# Antibody replacements against a DUF5659 domain-containing protein

The target is a DUF5659 domain-containing protein from Bacteria candidate phyla.

Target sequence: MTITMKQQELNTDYYLTSDLAIATALSLWQPIEEINKSNPRKAVFVFKKNKQLNELVEAYFRNELTVSPQTYFNQLRTIKSRLYSEDQT

Starting Fv, with heavy (HC) and light (LC) chains each numbered sequentially: VH: QVQLRESGPGLVKPSQTLSLTCTVSGDSITGGNLYWNWIRQRPGRGLEWIGYIHYSGDTFYNPSLRSRIAISLETAKNQLSLRLSSVSAADTAIYYCARGYTERYYVPLYAPLDFWGQGTLVTVSS VL: DIQMTQSPSSLSASVGDRVTITCRASHNIYDALNWYQQKPGKAPKLLIYARNNLQSGVPSRFSGSGSRTDFTLTISSLQPEDFAAYYCQQVFGHNRTFGQGTRLEIK

Predicted complex (target, then binder):
């Protein structure tokens, strides 16, 4: 039996993702704490973990998270602007 | 039970290419949440990460060695390989392969090296 | 590139002692730090992943703490089998940098 790390057993303060789609969705409920660009060619979106964030992530991967199309599109546009800005930290 | 075993020549001459193979048994190398790493340890020194490869073909290399490294997978043989070109005495080390595992909800940022090969010594000498 | 600085480089301690080893990152790596133990002539062994998550089979006297740039590995009551080298590794960046190591020796 292969030993694996289970998501619910990780005691971490942050949820980190490079996936723009989930980061946009999560940001409709929870602020992006930071967009970290220290990795070449792959920005990392940083969220502080809490119960709601964990539930949103689970819902996203179960394909159960629903959002307004206009709200999602506007947020995606905002995040892309932050991602490619020279002021982005 | 997952096991990794490094193999290759123990002696390589300067300016040649160091070529190592890691054979994985007890699991397939094609898992989407598996990252296959090479690490080395020079005599009396600490661990140095060389690079990793993912089943999709994505590779990432240590910047200090990047121009000299090639890591590849041979899925039919359940093997990964390391080629390090233009070696010198500074490349004398024990070379390890290791499996990195990442949880599906996280970027490969939490890919701890949970299984290691026993290591193989490569000496670079005239 | 993210640099990792471990301290101390070497440490002498007695069985039963509480031992702490620190690791400092040059950049914020959040919780993305792993700890490994290496005994002479052996491959490294994973102890702790993602800052403070204990690998299966590792004794509970080992623990990890910290966040962002400052991290600590603690052995609450040192045992004879704990004399080894210890390495942190940041796994936030693609360049998965190890600290230079800490040698824990018997006093």
């Amino acid at each position: 039996m292969t030993i694996t790390m289970k998501q619910q057993e990780l005691n971490t303060d942050y949820y980190l993702t490079s996936d723009l789609a989930i980061a946009t969705a999560l940001s409709l409920w929870q602020p992006i704490e930071e967009i970290n660009k220290s990795n070449p060619r792959k920005a990392v979106f940083v969220f502080k973990k809490n119960k709601q964030l964990n539930e949103l992530v689970e819902a996203y991967f179960r394909n159960e998270l629903t959002v307004s199309p206009q709200t999602y599109f506007n947020q995606l546009r905002t995040i892309k602007s932050r991602l490619y800005s020279e002021d982005q930290t | 039970q997952v096991q990794l075993r490094e193999s290759g020549p123990g002696l390589v001459k300067p300016s040649q290419t160091l070529s190592l193979t890691c054979t994985v048994s007890g699991d397939s190398i094609t898992g989407g949440n598996l990252y296959w790493n090479w690490i080395r340890q020079r005599p009396g020194r600490g661990l140095e990460w060389i690079g990793y490869i993912h089943y999709s073909g994505d590779t990432f290399y240590n910047p200090s060695l990047r121009s000299r490294i090639a890591i590849s997978l041979e899925t039919a043989k359940n093997q990964l390989s390391l080629r390090l070109s233009s070696v010198s005495a500074a490349d004398t080390a024990i070379y390890y392969c290791a499996r990195g595992y990442t949880e599906r909800y996280y970027v490969p940022l939490y890919a701890p090296l949970d299984f290691w090969g026993q290591g193989t010594l490569v000496t670079v000498s005239s | 590139d993210i640099q990792m600085t471990q301290s101390p480089s070497s440490l002498s301690a007695s069985v039963g002692d509480r031992v702490t080893i620190t690791c400092r990152a040059s950049h914020n790596i959040y919780d993305a730090l792993n700890w490994y133990q290496q005994k002479p002539g052996k491959a490294p062994k994973l102890l702790i992943y993602a800052r403070n998550n204990l690998q299966s089979g590792v004794p509970s006297r080992f623990s990890g703490s910290g966040s962002r740039t400052d991290f600590t590995l603690t052995i609450s009551s040192l045992q004879p089998e704990d004399f080894a080298a210890y390495y942190c590794q940041q796994v936030f960046g693609h360049n998965r940098t190890f600290g230079q190591g800490t040698r824990l020796e018997i006093k």

All structures and changes in binding described here are computed predictions rather than measurements.

## HC Y105P + LC R51A

HC Y105 lies against target Q7 and F61 and makes a backbone hydrogen bond to Y15. LC R51 forms a salt bridge with target D13 and bonds to the N11 backbone.

The mutant is predicted to be damaging and is dropped. No reliable pose emerges. Proline may distort the loop and alanine cannot keep the salt bridge, so either could be responsible.

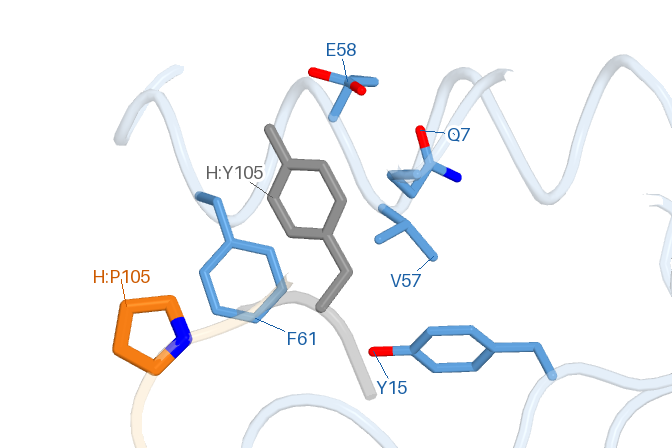
HC Y105P, overlaid on the earlier pose, near target Q7, Y15 and F61 (old side chain gray, new orange, target blue). These views use one predicted model apiece and draw its polar contacts as dashes; the description keeps to bonds found in a majority of the models.

## LC D31S + LC N53V

LC D31 hydrogen-bonds to the backbone of target D13 and Y14, despite sitting near D13's like charge. LC N53 touches target L10 and bonds to the N11 backbone.

The modelled interface deteriorates sharply, and the starting design stays. The mutant cannot be placed with confidence. Together, these bonds to the target's backbone probably matter more than relief of the charge repulsion.

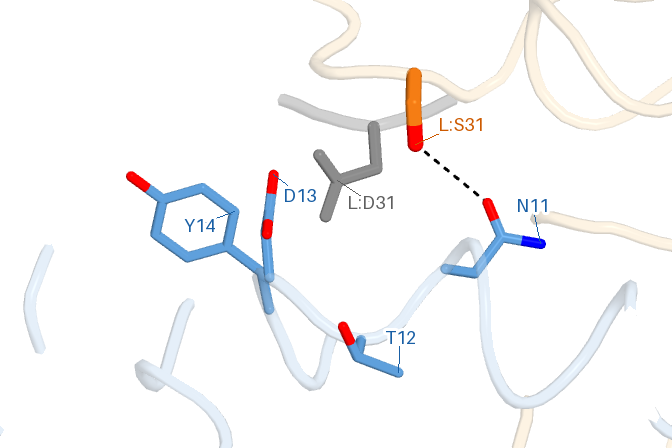
LC D31S beside target T12, D13 and Y14.

## HC V107Y + LC Y49R

HC V107, in CDR-H3, touches target T17 and S18, while the framework residue LC Y49 rests against target M5 and L10.

This pair is predicted to be advantageous and gives a new working design. The pose shifts: HC Y107 meets target Y15, and LC R49 only grazes L10. HC R104 gains a salt bridge to target E58, and HC Y106 reaches the helical V57 and F61. The benefit may come from this repositioning, and neither replacement can be credited alone.

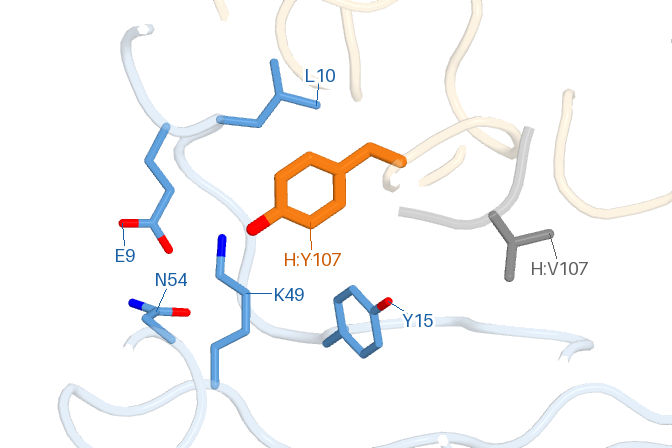
HC V107Y, with the old binder overlaid on the new pose, near target L10, Y15 and K49.

## HC Y107L + LC F92I

Both replacements trade rings for aliphatic side chains. HC Y107 contacts target Y15, and LC F92, in CDR-L3, covers target L16, N36 and V44.

The modelled interface deteriorates, so both rings stay. HC L107 finds no stable partner, LC I92 loses target N36, and the pose shifts away from the recent contacts with the target helix. The smaller side chains probably fill one or both sites less well.

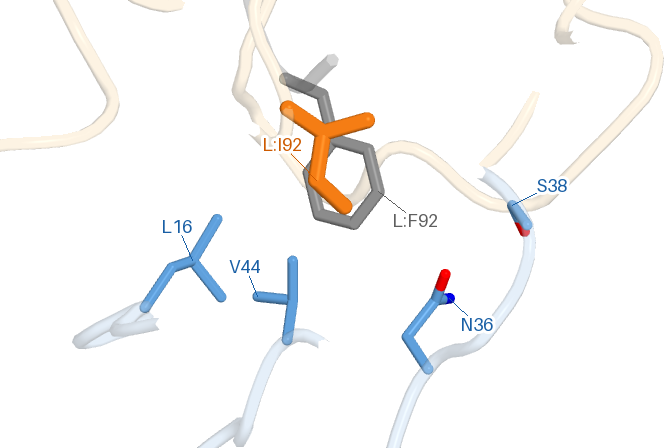
LC F92I among target L16, N36, S38 and V44.

## HC L109F

In the working design, HC L109 of CDR-H3 touches only L16, on a target strand.

With phenylalanine the modelled interface improves, and the replacement is carried forward. The ring spans target L16, T17 and V44, suggesting that this largely hydrophobic patch suits a broad side chain. The pose adjusts too, with HC R104 exchanging its salt bridge for contact with target F61 and HC Y105 making a backbone bond to target Y15.

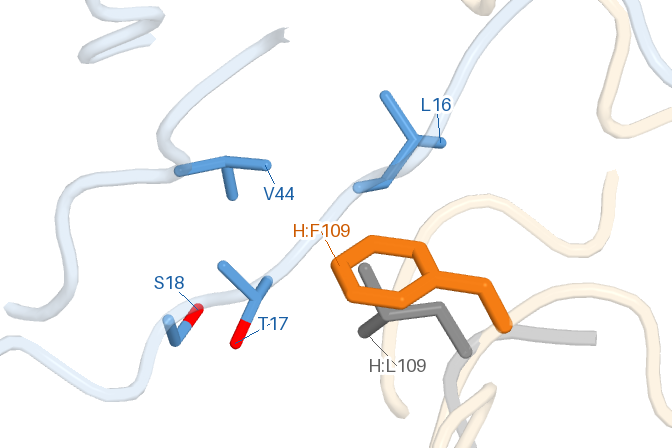
HC L109F beside target L16, T17 and V44.

## LC N52L

LC N52, in CDR-L2, just brushes target N11.

Leucine is predicted to be tolerated, without a gain, and is not adopted. It sits more fully against target N11, and LC R68 picks up a salt bridge to target E34. These added contacts do not explain the unchanged result.

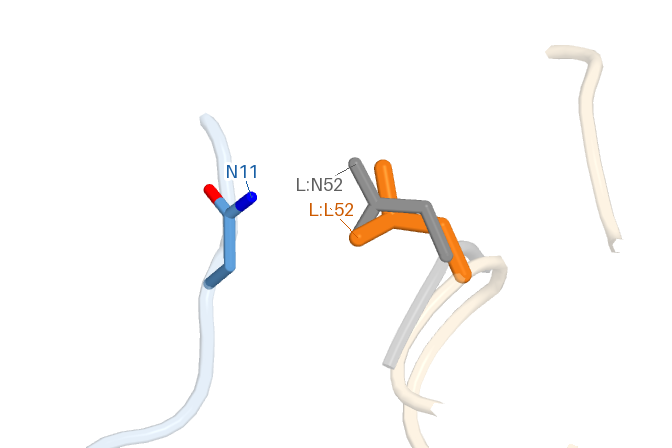
LC N52L next to target N11.

## HC P112R

HC P112, late in CDR-H3, has no lasting target contact at this stage.

The replacement is predicted to be advantageous and joins the working design. Arginine reaches target L10, while HC Y106 gains a hydrogen bond to target T12 and contact with Y15, and HC Y110 meets target L16. No salt bridge appears, so the likely benefit is the long side chain's reach, or a loop freed from proline's constraint.

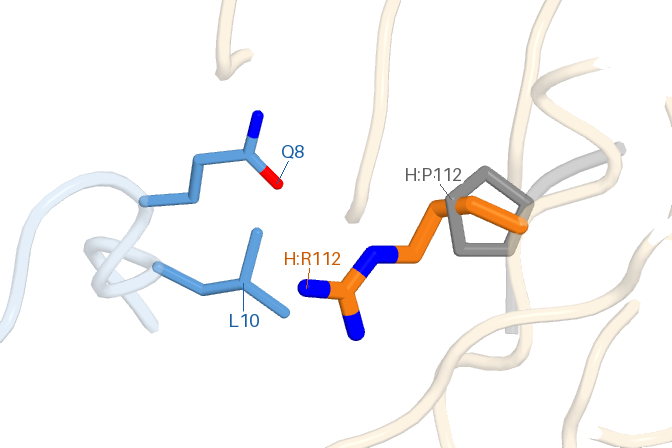
HC P112R near target Q8 and L10.

## HC R104K + LC D31G

HC R104 leans on target F61. LC D31 touches target T12 and bonds to the D13 backbone.

Here the modelled interface deteriorates, and neither replacement is kept. Both new residues lose steady contact, and LC R68 loses its bonds to target Y14 and E34. Glycine removes a hydrogen-bonding group and may loosen CDR-L1, although lysine could share the blame.

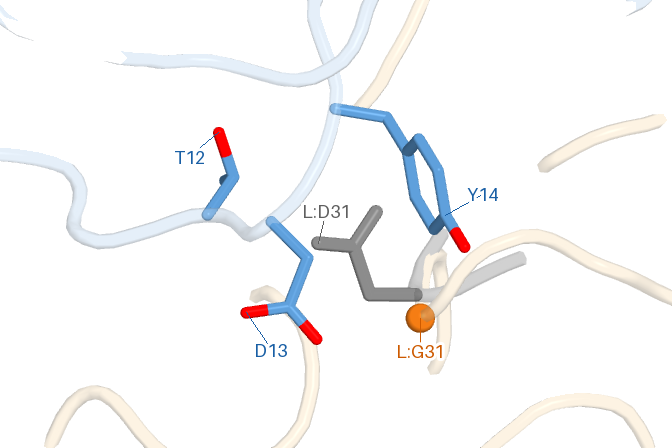
LC D31G beside target T12, D13 and Y14.

## HC Y110R

The ring of HC Y110 lies across target L10, T12 and L16.

Arginine is predicted to be damaging, so tyrosine remains. The new side chain keeps target T12 and bonds to the Y14 backbone but leaves both leucines, and HC Y106 loses its hold on target L10 and T12. The new hydrogen bond apparently cannot repay the lost hydrophobic packing.

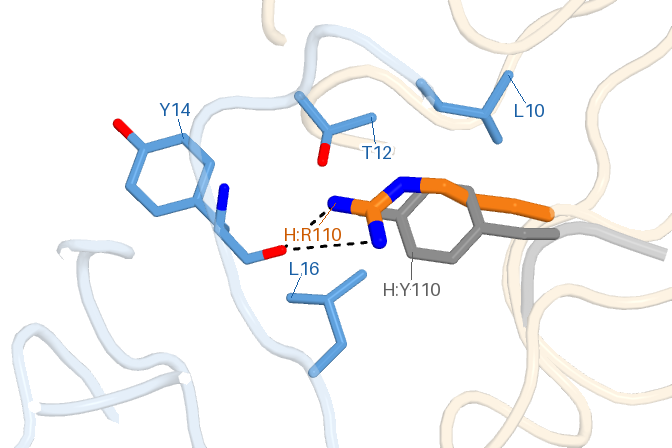
HC Y110R among target L10, T12, Y14 and L16.

## HC R112L + LC Y30R

HC R112 contacts target L10. LC Y30, in CDR-L1, sits on the target strands at Y14, L16 and V46 and hydrogen-bonds to E34 and N36.

The modelled interface deteriorates, and the working design stands. In a shifted pose, HC L112 loses its contact, while LC R30 forms a salt bridge with target E34 but gives up L16 and N36. The charge pair seems insufficient to offset the combined losses.

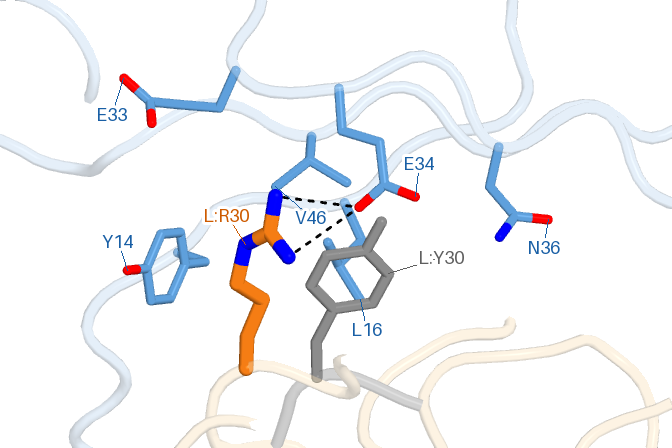
LC Y30R near target Y14, L16, E34, N36 and V46.

## HC F109I

HC F109 covers target L16, T17 and V44.

Isoleucine is predicted to be severely damaging and is rejected. It retains target L16 and V44 but loses T17, and polar bonds from HC Y106 and LC R68 disappear. Since leucine also fares worse than phenylalanine, the site probably needs the ring's size and flat shape as well as hydrophobicity.

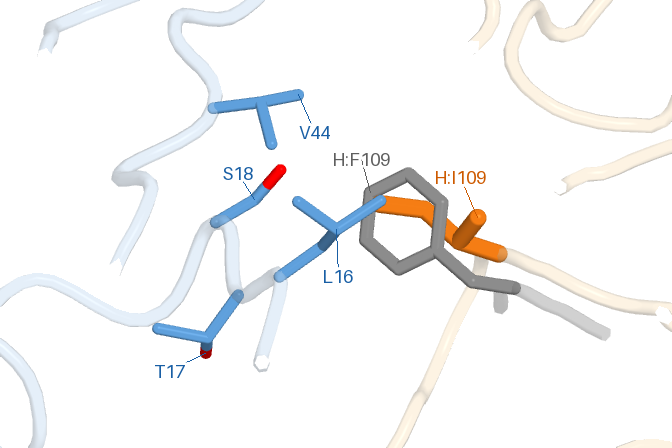
HC F109I beside target L16, T17 and V44.

## LC F92E

LC F92 now rests on target L16 and V44.

With glutamate the modelled interface deteriorates, and phenylalanine is retained. LC E92 only skims those residues, presumably because a carboxylate is costly to bury against nonpolar side chains.

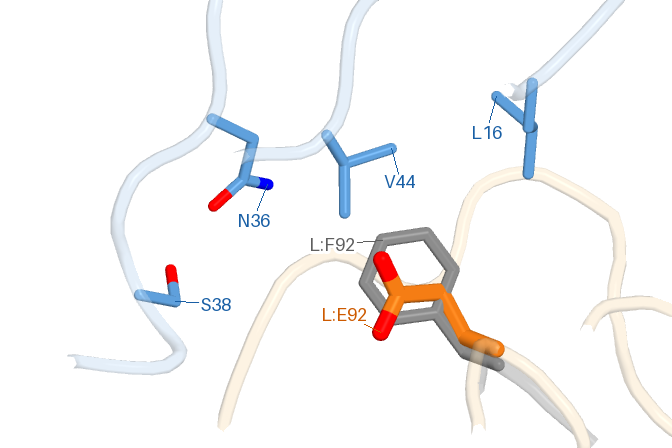
LC F92E facing target L16 and V44.

## LC Y30E

This mutant changes only LC Y30, which packs against target Y14, L16 and V46 and bonds to E34 and N36.

It is predicted to be highly damaging and is discarded. With no dependable pose, the reason is uncertain, but glutamate would remove the aromatic surface and put a negative charge near target E34.

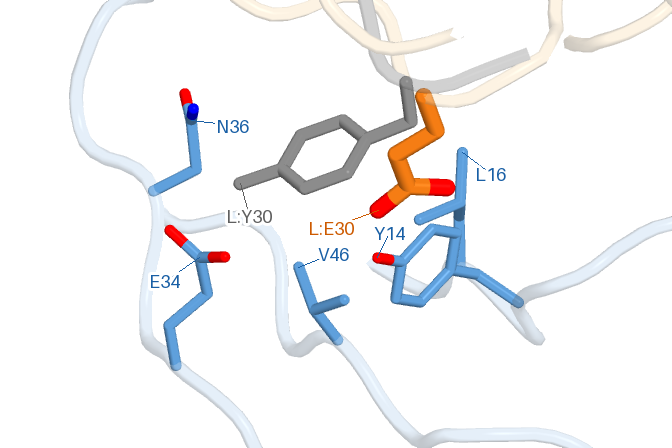
LC Y30E, overlaid on the earlier pose, near target Y14, L16, E34, N36 and V46.

## HC R104E

This replacement reverses the charge of HC R104, which touches target F61.

The modelled interface is essentially unchanged, and the working design keeps arginine. Glutamate also lies against target F61, suggesting that the contact depends on the side chain's carbons more than its charge.

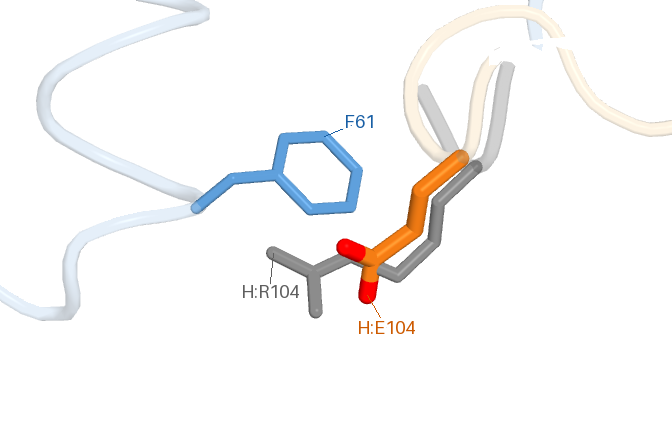
HC R104E next to target F61.

## HC E103A

HC E103 makes only glancing contact with target Q8 and L10.

Alanine is predicted to be tolerated but brings no benefit and is left out. It has no persistent contact, so the glutamate probably contributes little.

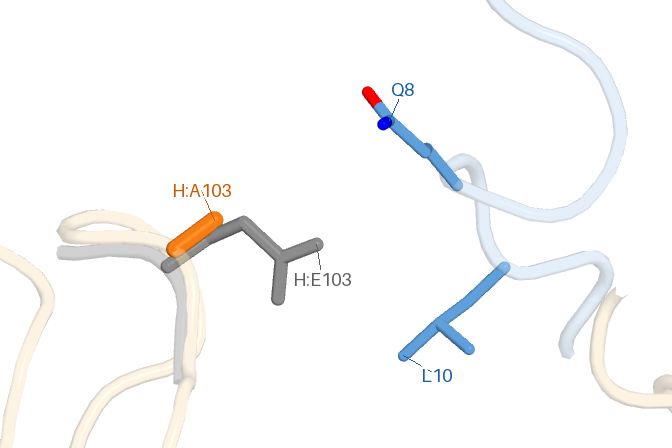
HC E103A near target Q8 and L10.

## The final design: HC V107Y + HC L109F + HC P112R + LC Y49R

The best design overall is: VH: QVQLRESGPGLVKPSQTLSLTCTVSGDSITGGNLYWNWIRQRPGRGLEWIGYIHYSGDTFYNPSLRSRIAISLETAKNQLSLRLSSVSAADTAIYYCARGYTERYYYPFYARLDFWGQGTLVTVSS VL: DIQMTQSPSSLSASVGDRVTITCRASHNIYDALNWYQQKPGKAPKLLIRARNNLQSGVPSRFSGSGSRTDFTLTISSLQPEDFAAYYCQQVFGHNRTFGQGTRLEIK

Its interface is confidently modelled, and it is predicted to be far better than the start. LC R49 now touches target L10 and bonds to the Q8 backbone. HC Y107 no longer has a steady contact, leaving its role unclear.

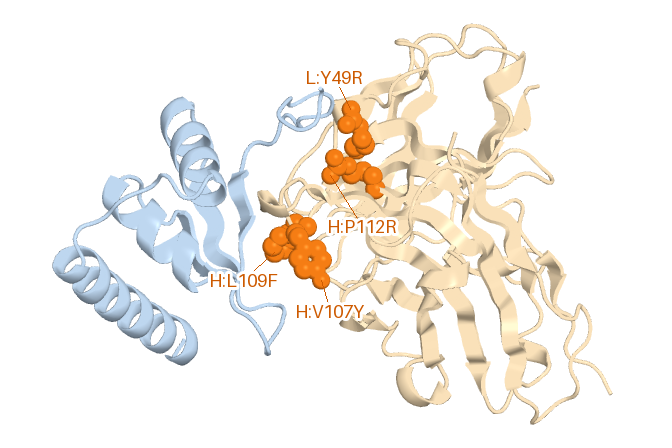
The final complex, with the target pale blue, the binder pale orange and the changed side chains as orange spheres.

## What this target wants from a binder

The predictions favor aromatic cover over the target strands around L16, V44 and V46. The strongest evidence is for phenylalanine at HC 109 and tyrosine at LC 30, which also bonds to target E34 and N36. HC Y110 and LC F92 complete that cover.

Along the target loop from Q8 to D13, they favor a long arginine at HC 112 and, on evidence from paired replacements only, the polar groups of LC D31, LC R49, LC R51 and LC N53. HC 103, HC 104 and LC 52 each accept the single replacement tried.

The models argue against trading the central rings for charged or smaller aliphatic side chains, and against removing groups that bond to the target's backbone.